# Nanobody mutations against a ComF family protein from Bacillales

The surface covered by the nanobody was a helix of the target, a ComF family protein from Bacillales, together with neighbouring strand and loop residues. It offered a tryptophan set among alanines and other aliphatic side chains, along with an arginine, a histidine and a lysine. All structures, gains, losses and neutral results described here were estimated by computation, and none was measured.

Target sequence: MKEWLALYKYRGKESMREVIGPMLQHAYRLHRMAEAAPAVEVLSYVPLSRQRFGERGFNQAEQLARELGQRTNVPVLPLLLRTQHTGKQSFKSRSDRLRDLRGVFAAEAQGTAWLRAACHGGPVRVYLIDDVYTTGSTLNECARTIREAVSVKAPVEVCGISWAR

Starting nanobody, numbered sequentially along the chain: QVQLVESGGGLVQPGGSLRLSCAASGFTIGDYLLTWVRQAPGKGPEWIAVINPYGSVIRTDSTKGRFTISRDNAKNTLYLQMTSLKPEDTALYYCAKIDNTTGEIEYRGPGTQVTVSS

Structure prediction before any mutation:
């Protein structure tokens, strides 16, 4: 199981067309060269928190995923929703941290049903794009949510790509 | 009553093109996941592409981009544009309505035969 594919940290206002897009495409190509080809590939993205959406009005991870999809002709699907679930207190134990992440993400019903249908074509790979530095626990929870919704008919592999500042 | 009726199949030479149609009645195609599936003799069903209510398409790698699924919501009709046809594309082609929750075929048509032969 591959939980991380690439982490990029950049501090400037890099151009989507001239820098970010080509670098995402390069990371995708390197993974494709190193791994067995799946029967079905899709792109998706980590959903934006409500606070960030209120500040920006858009999801940059989605924009990154769509730029990569345009360059690679891989379809982009909404597979995840961020719920409004937040704990009232921060818990410090490992058990409490894992419990805090459960329920933060839910499967997007249409996208996951679509991907489940596509599993009839054989093994599926999802490239999951994130535009902030997300902890490994958060990406693992996203991957778990996708696999539980989709991995009924064929193996589903989730590979993360992060473009963090 | 849900019905799906395919048309447009036939005999075609290698390198040729066909456009298959799937006329739907009893439901609005724009609200559902839809697919084209082909079945050659002695082989299991092969899913070609799935289109969702948003208009997005997943294609399988088996057609190498030669086939394009599309729909016309005003005519309640699903299409499969096939180009650069090869003998291995010979099969019964059918369209199907997929259950939006399970991702499984709920209804399918009787299919239209495509035969690619020199």
């Amino acid at each position: 199981m591959k939980e991380w594919l690439a982490l990029y940290k950049y501090r400037g206002k890099e151009s989507m067309r001239e820098v970010i897009g080509p670098m995402l495409q390069h990371a995708y190509r390197l993974h494709r060269m190193a791994e067995a080809a799946p029967a079905v590939e899709v792109l998706s993205y980590v959903p934006l928190s409500r606070q960030r959406f209120g500040e920006r009005g858009f999801n940059q991870a989605e924009q990154l995923a769509r730029e990569l999809g345009q360059r690679t002709n891989v379809p982009v699907l909404p597979l995840l929703l961020r719920t409004q679930h937040t704990g009232k207190q921060s818990f410090k134990s490992r058990s409490d941290r894992l419990r805090d992440l459960r329920g933060v993400f839910a499967a997007e019903a249409q996208g996951t049903a679509w991907l489940r249908a596509a599993c009839h074509g054989g093994p599926v790979r999802v490239y999951l794009i994130d535009d902030v530095y997300t902890t490994g626990s958060t990406l693992n929870e996203c991957a778990r949510t996708i696999r539980e919704a989709v991995s009924v008919k064929a193996p589903v592999e989730v590979c993360g790509i992060s473009w963090a500042r | 009553q849900v019905q799906l009726v395919e048309s447009g199949g036939g005999l075609v030479q290698p390198g040729g093109s066909l456009r298959l149609s799937c006329a739907a009645s009893g439901f609005t195609i724009g609200d559902y996941l839809l697919t084209w599936v082909r079945q050659a003799p002695g082989k299991g069903p092969e899913w070609i592409a799935v289109i969702n209510p948003y208009g997005s398409v997943i294609r399988t790698d088996s057609t190498k981009g030669r086939f394009t699924i599309s729909r016309d919501n005003a005519k309640n009709t699903l299409y499969l544009q096939m180009t650069s046809l090869k003998p291995e594309d010979t099969a019964l082609y059918y369209c199907a309505k997929i259950d939006n929750t399970t991702g499984e075929i709920e209804y399918r048509g009787p299919g239209t035969q495509v035969t690619v032969s020199s």

In the starting model, binder residues Leu33, Val50, Asn52, Ser56 and Ile58 gathered around target Trp114. The binder's framework residue Trp47 lay against target Ala117 and His120. From CDR3, Ile98 met target Ala117, Thr101 and Thr102 made backbone hydrogen bonds with target Arg116, and Glu104 reached target His120 and Lys153. Every mutation below was made in the binder.

## p.Asn100Val

Valine replaced Asn100 in CDR3, which had grazed target Ala109, Gln110 and Ala113. The candidate ranked far worse than the starting design and could not be placed reliably on the target. Valine branches close to the backbone and lacks the hydrogen-bonding amide, so it may have disturbed the loop just before binder Thr101 and Thr102.

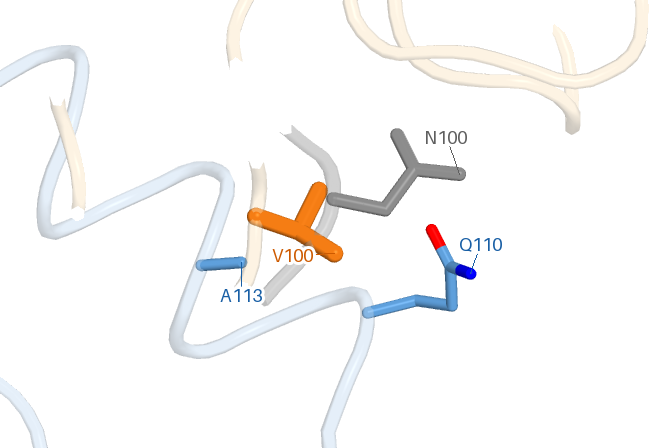
The p.Asn100Val variant laid onto the earlier pose near target Gln110 and Ala113, with the old side chain gray, the new one orange and target residues blue. In every panel, a dashed line is a polar contact in that particular model; some don't hold up in repeat predictions, and the text doesn't count them.

## p.Val57Leu

Val57 in CDR2, in marginal contact with target Pro75 and Trp114, was lengthened to leucine. This was predicted to destabilize the complex severely, and no dependable binding geometry emerged. Both residues are hydrophobic, so the likelier problem was shape: valine may have better supported the backbone beside binder Ile58.

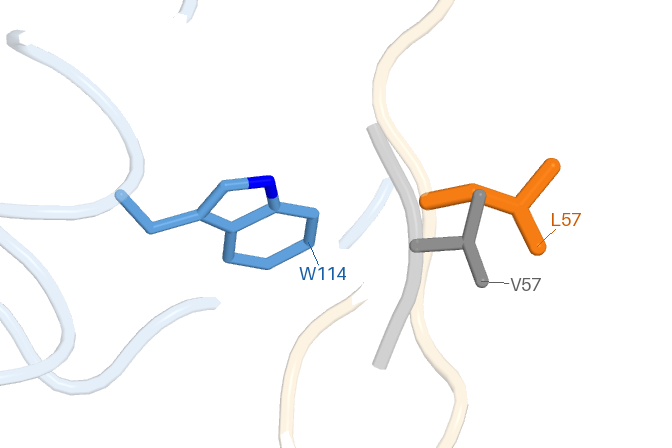
The p.Val57Leu site with target Trp114.

## p.Gly103Asn

Asparagine took the place of CDR3 Gly103, which had skimmed target Ala113, Arg116, Ala117 and His120. The predicted effect was strongly negative, leaving the nanobody's position uncertain. Where the loop ran alongside the target helix, there may have been too little room for a side chain.

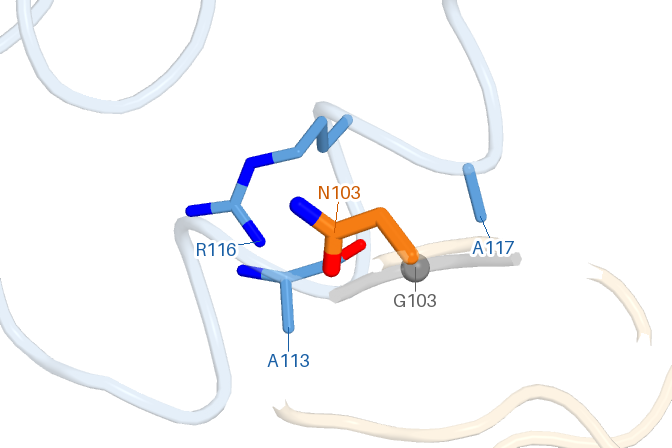
The p.Gly103Asn variant superimposed on the earlier pose, beside target Ala113, Arg116 and Ala117.

## p.Asn52Phe

Asn52 in CDR2 had rested against target Trp114 and was changed to phenylalanine. The candidate underperformed in silico by a wide margin, with no trustworthy contacts to inspect. Aromatic rings can stack on tryptophan, but several binder residues already surrounded this one, and another ring plausibly crowded them.

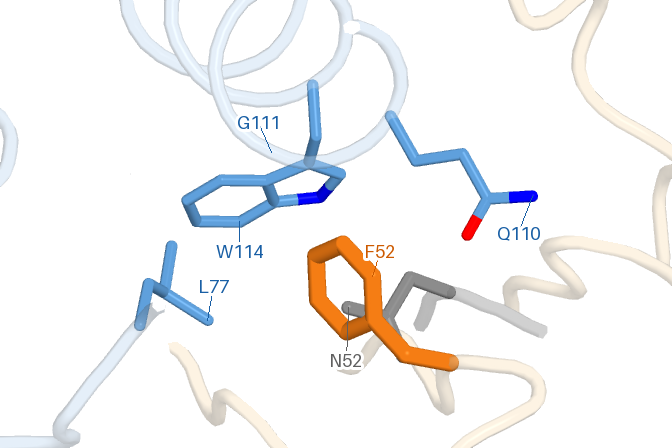
The p.Asn52Phe site with target Leu77, Gln110, Gly111 and Trp114.

## p.Ile58Trp

Tryptophan was substituted for CDR2 Ile58, which had nestled among target Val42, Leu77, Trp114, Leu115 and Ala118. A large predicted loss followed, and the arrangement of the complex was unresolved. Isoleucine seemed to match this nonpolar patch, whereas the broad, rigid indole probably exceeded the available space.

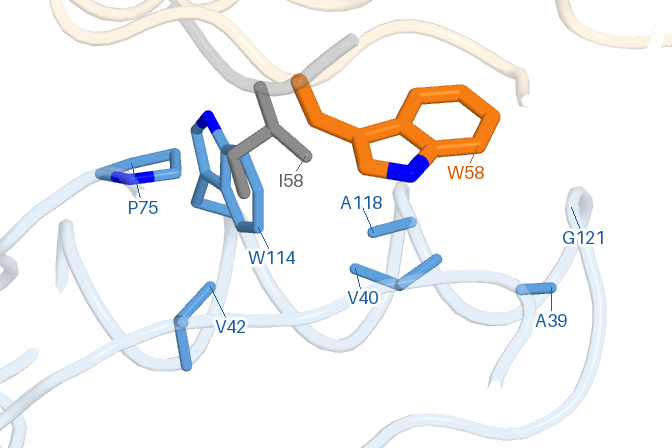
The p.Ile58Trp site among target residues including Val42, Pro75, Trp114 and Ala118.

## p.Tyr54Asp

Tyr54 in CDR2, which had only brushed target Gln110, became aspartate. The candidate ranked far below the starting design and lacked a credible placement. The loss of so faint a contact did not explain the result. A short side chain holding its charge near the backbone might have altered the CDR2 loop.

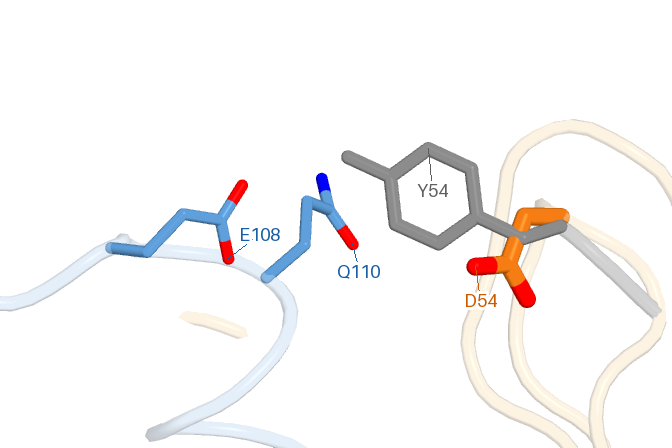
The p.Tyr54Asp variant overlaid on the earlier pose, near target Glu108 and Gln110.

## p.Ile29Phe

Phenylalanine replaced Ile29, a CDR1 residue with no consistent target contact. The candidate outperformed the starting design in silico and became the best design so far, so Phe29 was carried forward.

The new ring made no lasting contact with the target either, but binder Val50 now also lay against target Ala118. The benefit was therefore probably indirect. Phenylalanine is common at this position in antibody variable domains, where it usually packs inward beneath CDR1, and better internal packing may have adjusted the binding face.

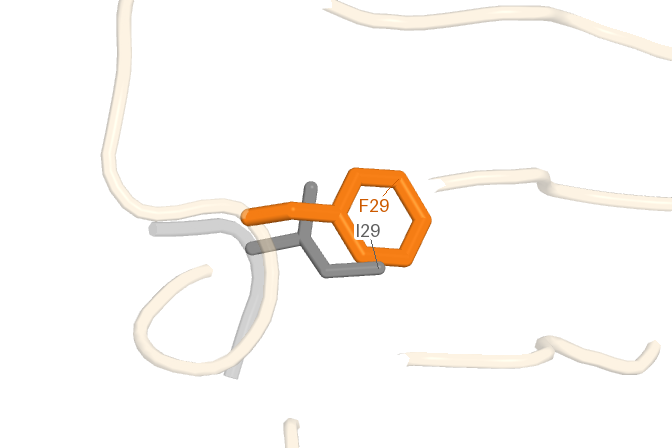
The p.Ile29Phe site, with no target residue near enough to be drawn.

## p.Arg59Thr

Arg59 in CDR2 had lightly touched target Ala39 and Val40 and was shortened to threonine. Relative to the Phe29 design, the predicted effect was sharply negative, and no reliable complex was obtained. The arginine had formed no salt bridge with the target, and its slight contacts left the size of the loss unexplained.

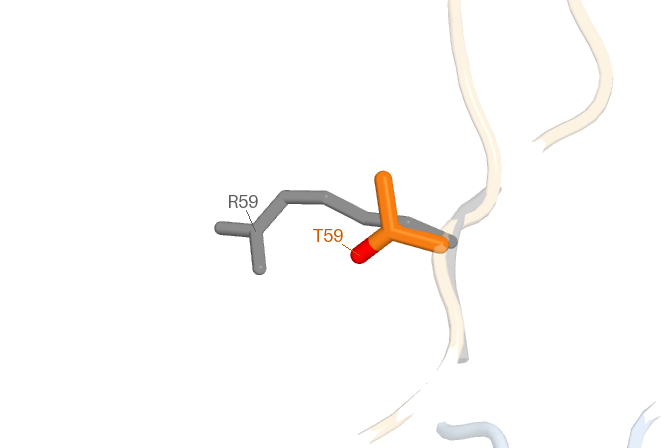
The p.Arg59Thr variant laid onto the earlier pose, with no target residue within drawing range.

## p.Ser56Gly

The side chain of CDR2 Ser56, which had leaned on target Trp114, was removed by mutation to glycine. This was predicted to stabilize the complex, and Gly56 joined Phe29 in the best design so far.

Glycine kept only a glancing contact with target Trp114, while binder Asp61 gained a contact with target Ala39. Glycine can adopt backbone angles that are costly for serine, so a more relaxed CDR2 turn may have outweighed the reduced local packing.

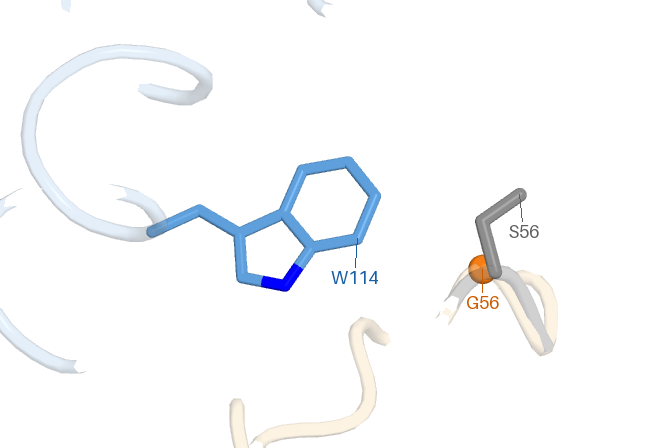
The p.Ser56Gly site next to target Trp114.

## p.Glu104Thr

Threonine replaced CDR3 Glu104, which had formed a hydrogen bond with target His120 and a salt bridge with target Lys153. The candidate ranked far worse than the best design so far, and its binding mode was undetermined. Being shorter and uncharged, threonine could not supply the salt bridge and probably could not reach the histidine.

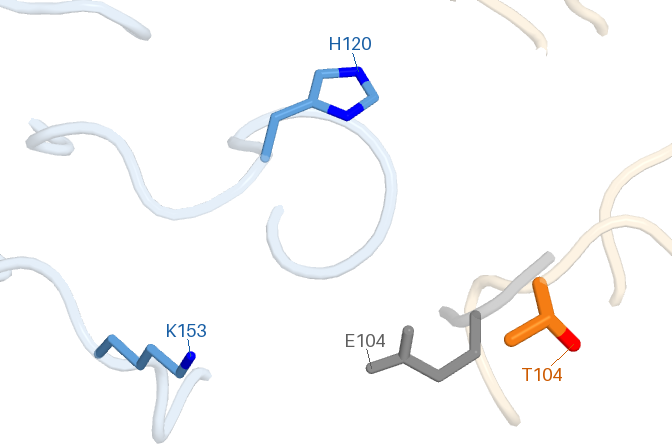
The p.Glu104Thr site with target His120 and Lys153.

## p.Asn100Tyr

In the best design so far, CDR3 Asn100 made just a faint contact with target Ala113. Changing it to tyrosine brought a heavy predicted loss, without a convincing position for the nanobody. Tyrosine does not share valine's early branching, so the two results together pointed more toward a need for asparagine's compact polar group or its backbone preferences.

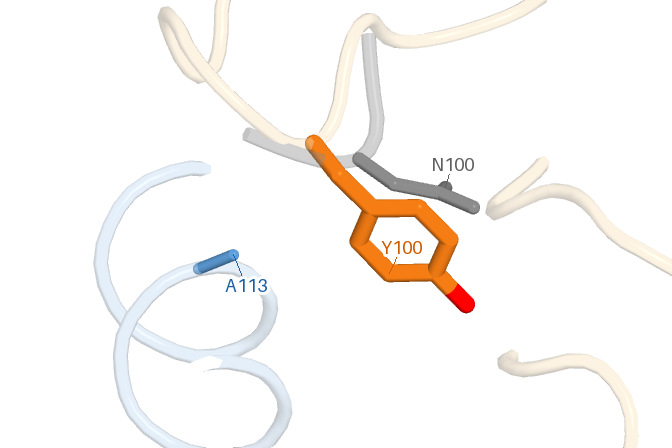
The p.Asn100Tyr variant superimposed on the earlier pose, beside target Ala113.

## p.Ile58Thr

CDR2 Ile58, still seated against target Val42, Leu77, Trp114, Leu115 and Ala118, was exchanged for threonine. The mutation was predicted to destabilize the complex greatly, and new contacts could not be assigned. Threonine keeps the branching but offers less carbon surface and brings a hydroxyl to a nonpolar site. Taken with the tryptophan result, this suggested that both size and hydrophobicity mattered.

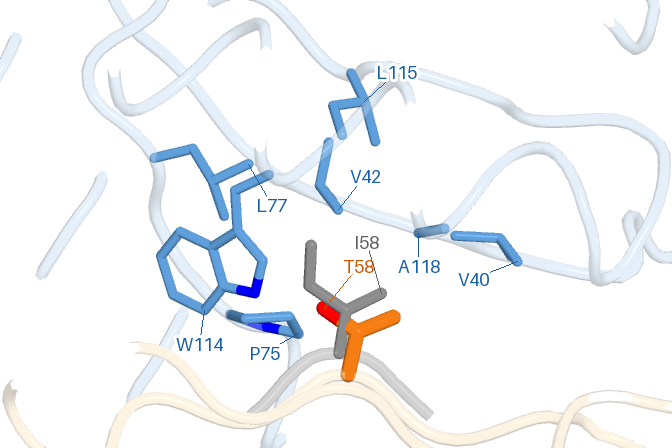
The p.Ile58Thr site among target residues including Val42, Leu77, Trp114, Leu115 and Ala118.

## p.Val57Gly

Glycine replaced CDR2 Val57, which had sat at the fringe of target Pro75 and Trp114. In silico, the candidate badly underperformed the best design so far and gave no well-defined complex. Since both enlarging and removing the side chain were costly, valine probably had a structural role, perhaps through its preference for an extended backbone.

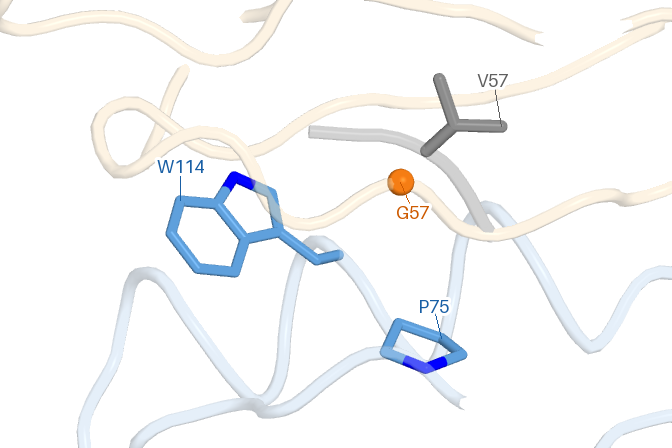
The p.Val57Gly site with target Pro75 and Trp114.

## p.Gly56Asn

Gly56 in CDR2, only just in contact with target Trp114, was changed to asparagine. The predicted effect was about neutral, and the best design so far kept glycine.

Asparagine restored packing against the tryptophan without a clear benefit. Serine had made that contact too, yet ranked below glycine. Glycine and asparagine both accommodate unusual turn geometry more readily than serine, so backbone preference could account for all three variants.

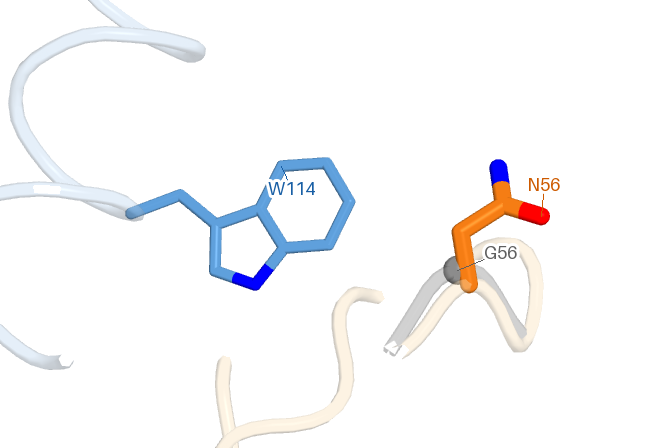
The p.Gly56Asn site beside target Trp114.

## p.Leu33Val

Leu33 in CDR1 had pressed against target Trp114 and was trimmed to valine. The result was a large predicted loss, with the nanobody's placement in doubt. Although still hydrophobic, valine is shorter and may have left a gap beside the tryptophan.

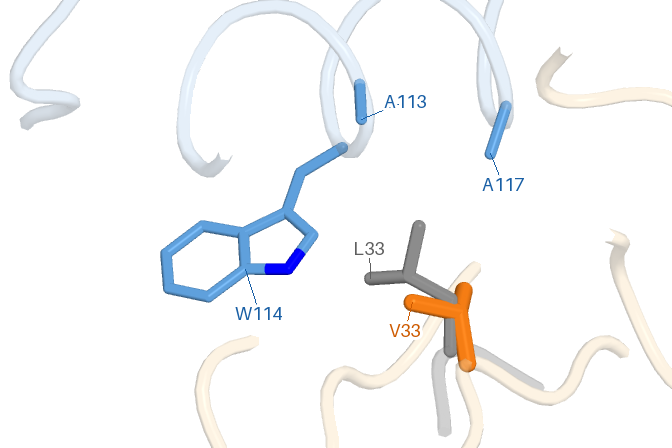
The p.Leu33Val site with target Ala113, Trp114 and Ala117.

## p.Asn100Ile

Isoleucine was introduced at CDR3 Asn100, which had grazed target Ala113. The candidate ranked far behind the best design so far, and its interface could not be modelled with confidence. Valine, tyrosine and isoleucine differ in shape but all removed the small amide, which supported the inference that asparagine helped to organize the loop.

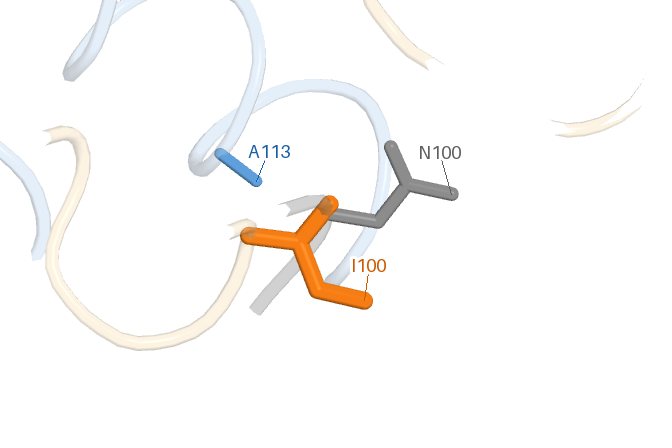
The p.Asn100Ile variant overlaid on the earlier pose, near target Ala113.

## p.Tyr54Glu

Glutamate replaced CDR2 Tyr54, which had no persistent target contact in the best design so far. The predicted effect was positive, and Glu54 was kept alongside Phe29 and Gly56.

Glutamate also lacked a steady partner on the target, so direct contacts did not explain the gain. Nor did charge alone, given the large loss with aspartate. The longer side chain may have held its carboxylate clear of the backbone and in solvent, although aspartate had been tried before the mutations at positions 29 and 56 were present.

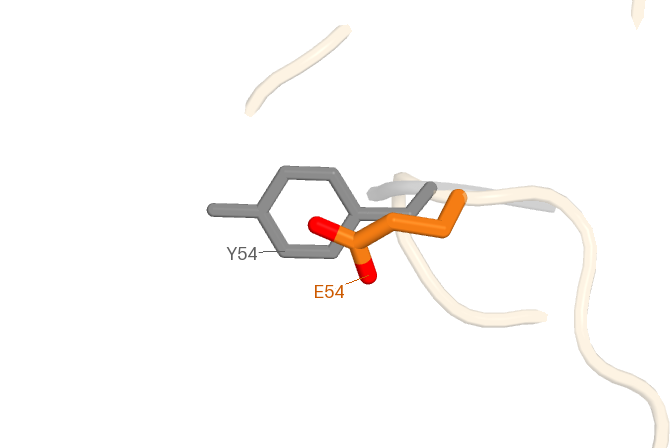
The p.Tyr54Glu site, with no target residue close enough to appear.

## p.Ile29Phe + p.Ser56Gly + p.Tyr54Glu

The best design overall combined these mutations: QVQLVESGGGLVQPGGSLRLSCAASGFTFGDYLLTWVRQAPGKGPEWIAVINPEGGVIRTDSTKGRFTISRDNAKNTLYLQMTSLKPEDTALYYCAKIDNTTGEIEYRGPGTQVTVSS

It ranked far better than the starting design, and its interface was predicted with confidence. None of the three new residues was a principal contact. In the binder's framework, Thr60 now rested on target Gly121, and Asp61 shared a backbone-to-backbone hydrogen bond with target Ala39. Binder Glu104 kept its hydrogen bond to target His120, although the salt bridge with target Lys153 no longer appeared.

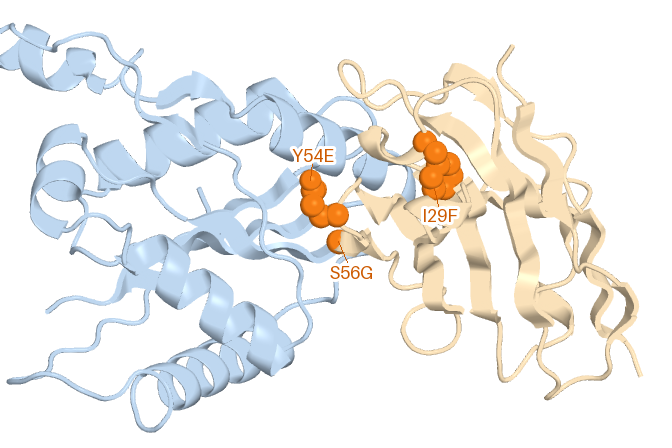
The whole final complex, with the target pale blue, the binder pale orange and the side chains from p.Ile29Phe + p.Ser56Gly + p.Tyr54Glu as orange spheres.

## What the target wanted from a binder

The predictions favored a close fit around target Trp114, supplied by binder Leu33, Val50, Asn52 and Ile58. That meant leucine's reach at position 33, a compact side chain at 52 and a medium-sized aliphatic one at 58. Along the same target helix, the best design retained nonpolar packing from binder Trp47 and Ile98, backbone hydrogen bonds involving Thr101 and Thr102, and a long acidic side chain at 104 that reached target His120.

Among the binder's supporting positions, the predictions favored phenylalanine at 29, glutamate at 54, and glycine or asparagine at 56. They argued against aromatic bulk at 52 or 58, the shorter replacements tried at 33, 58 and 104, aspartate at 54, and hydrophobic residues at 100. Light contact was a poor guide to tolerance: binder Val57, Arg59, Asn100 and Gly103 scarcely met the target, yet every replacement tried there brought a large predicted loss.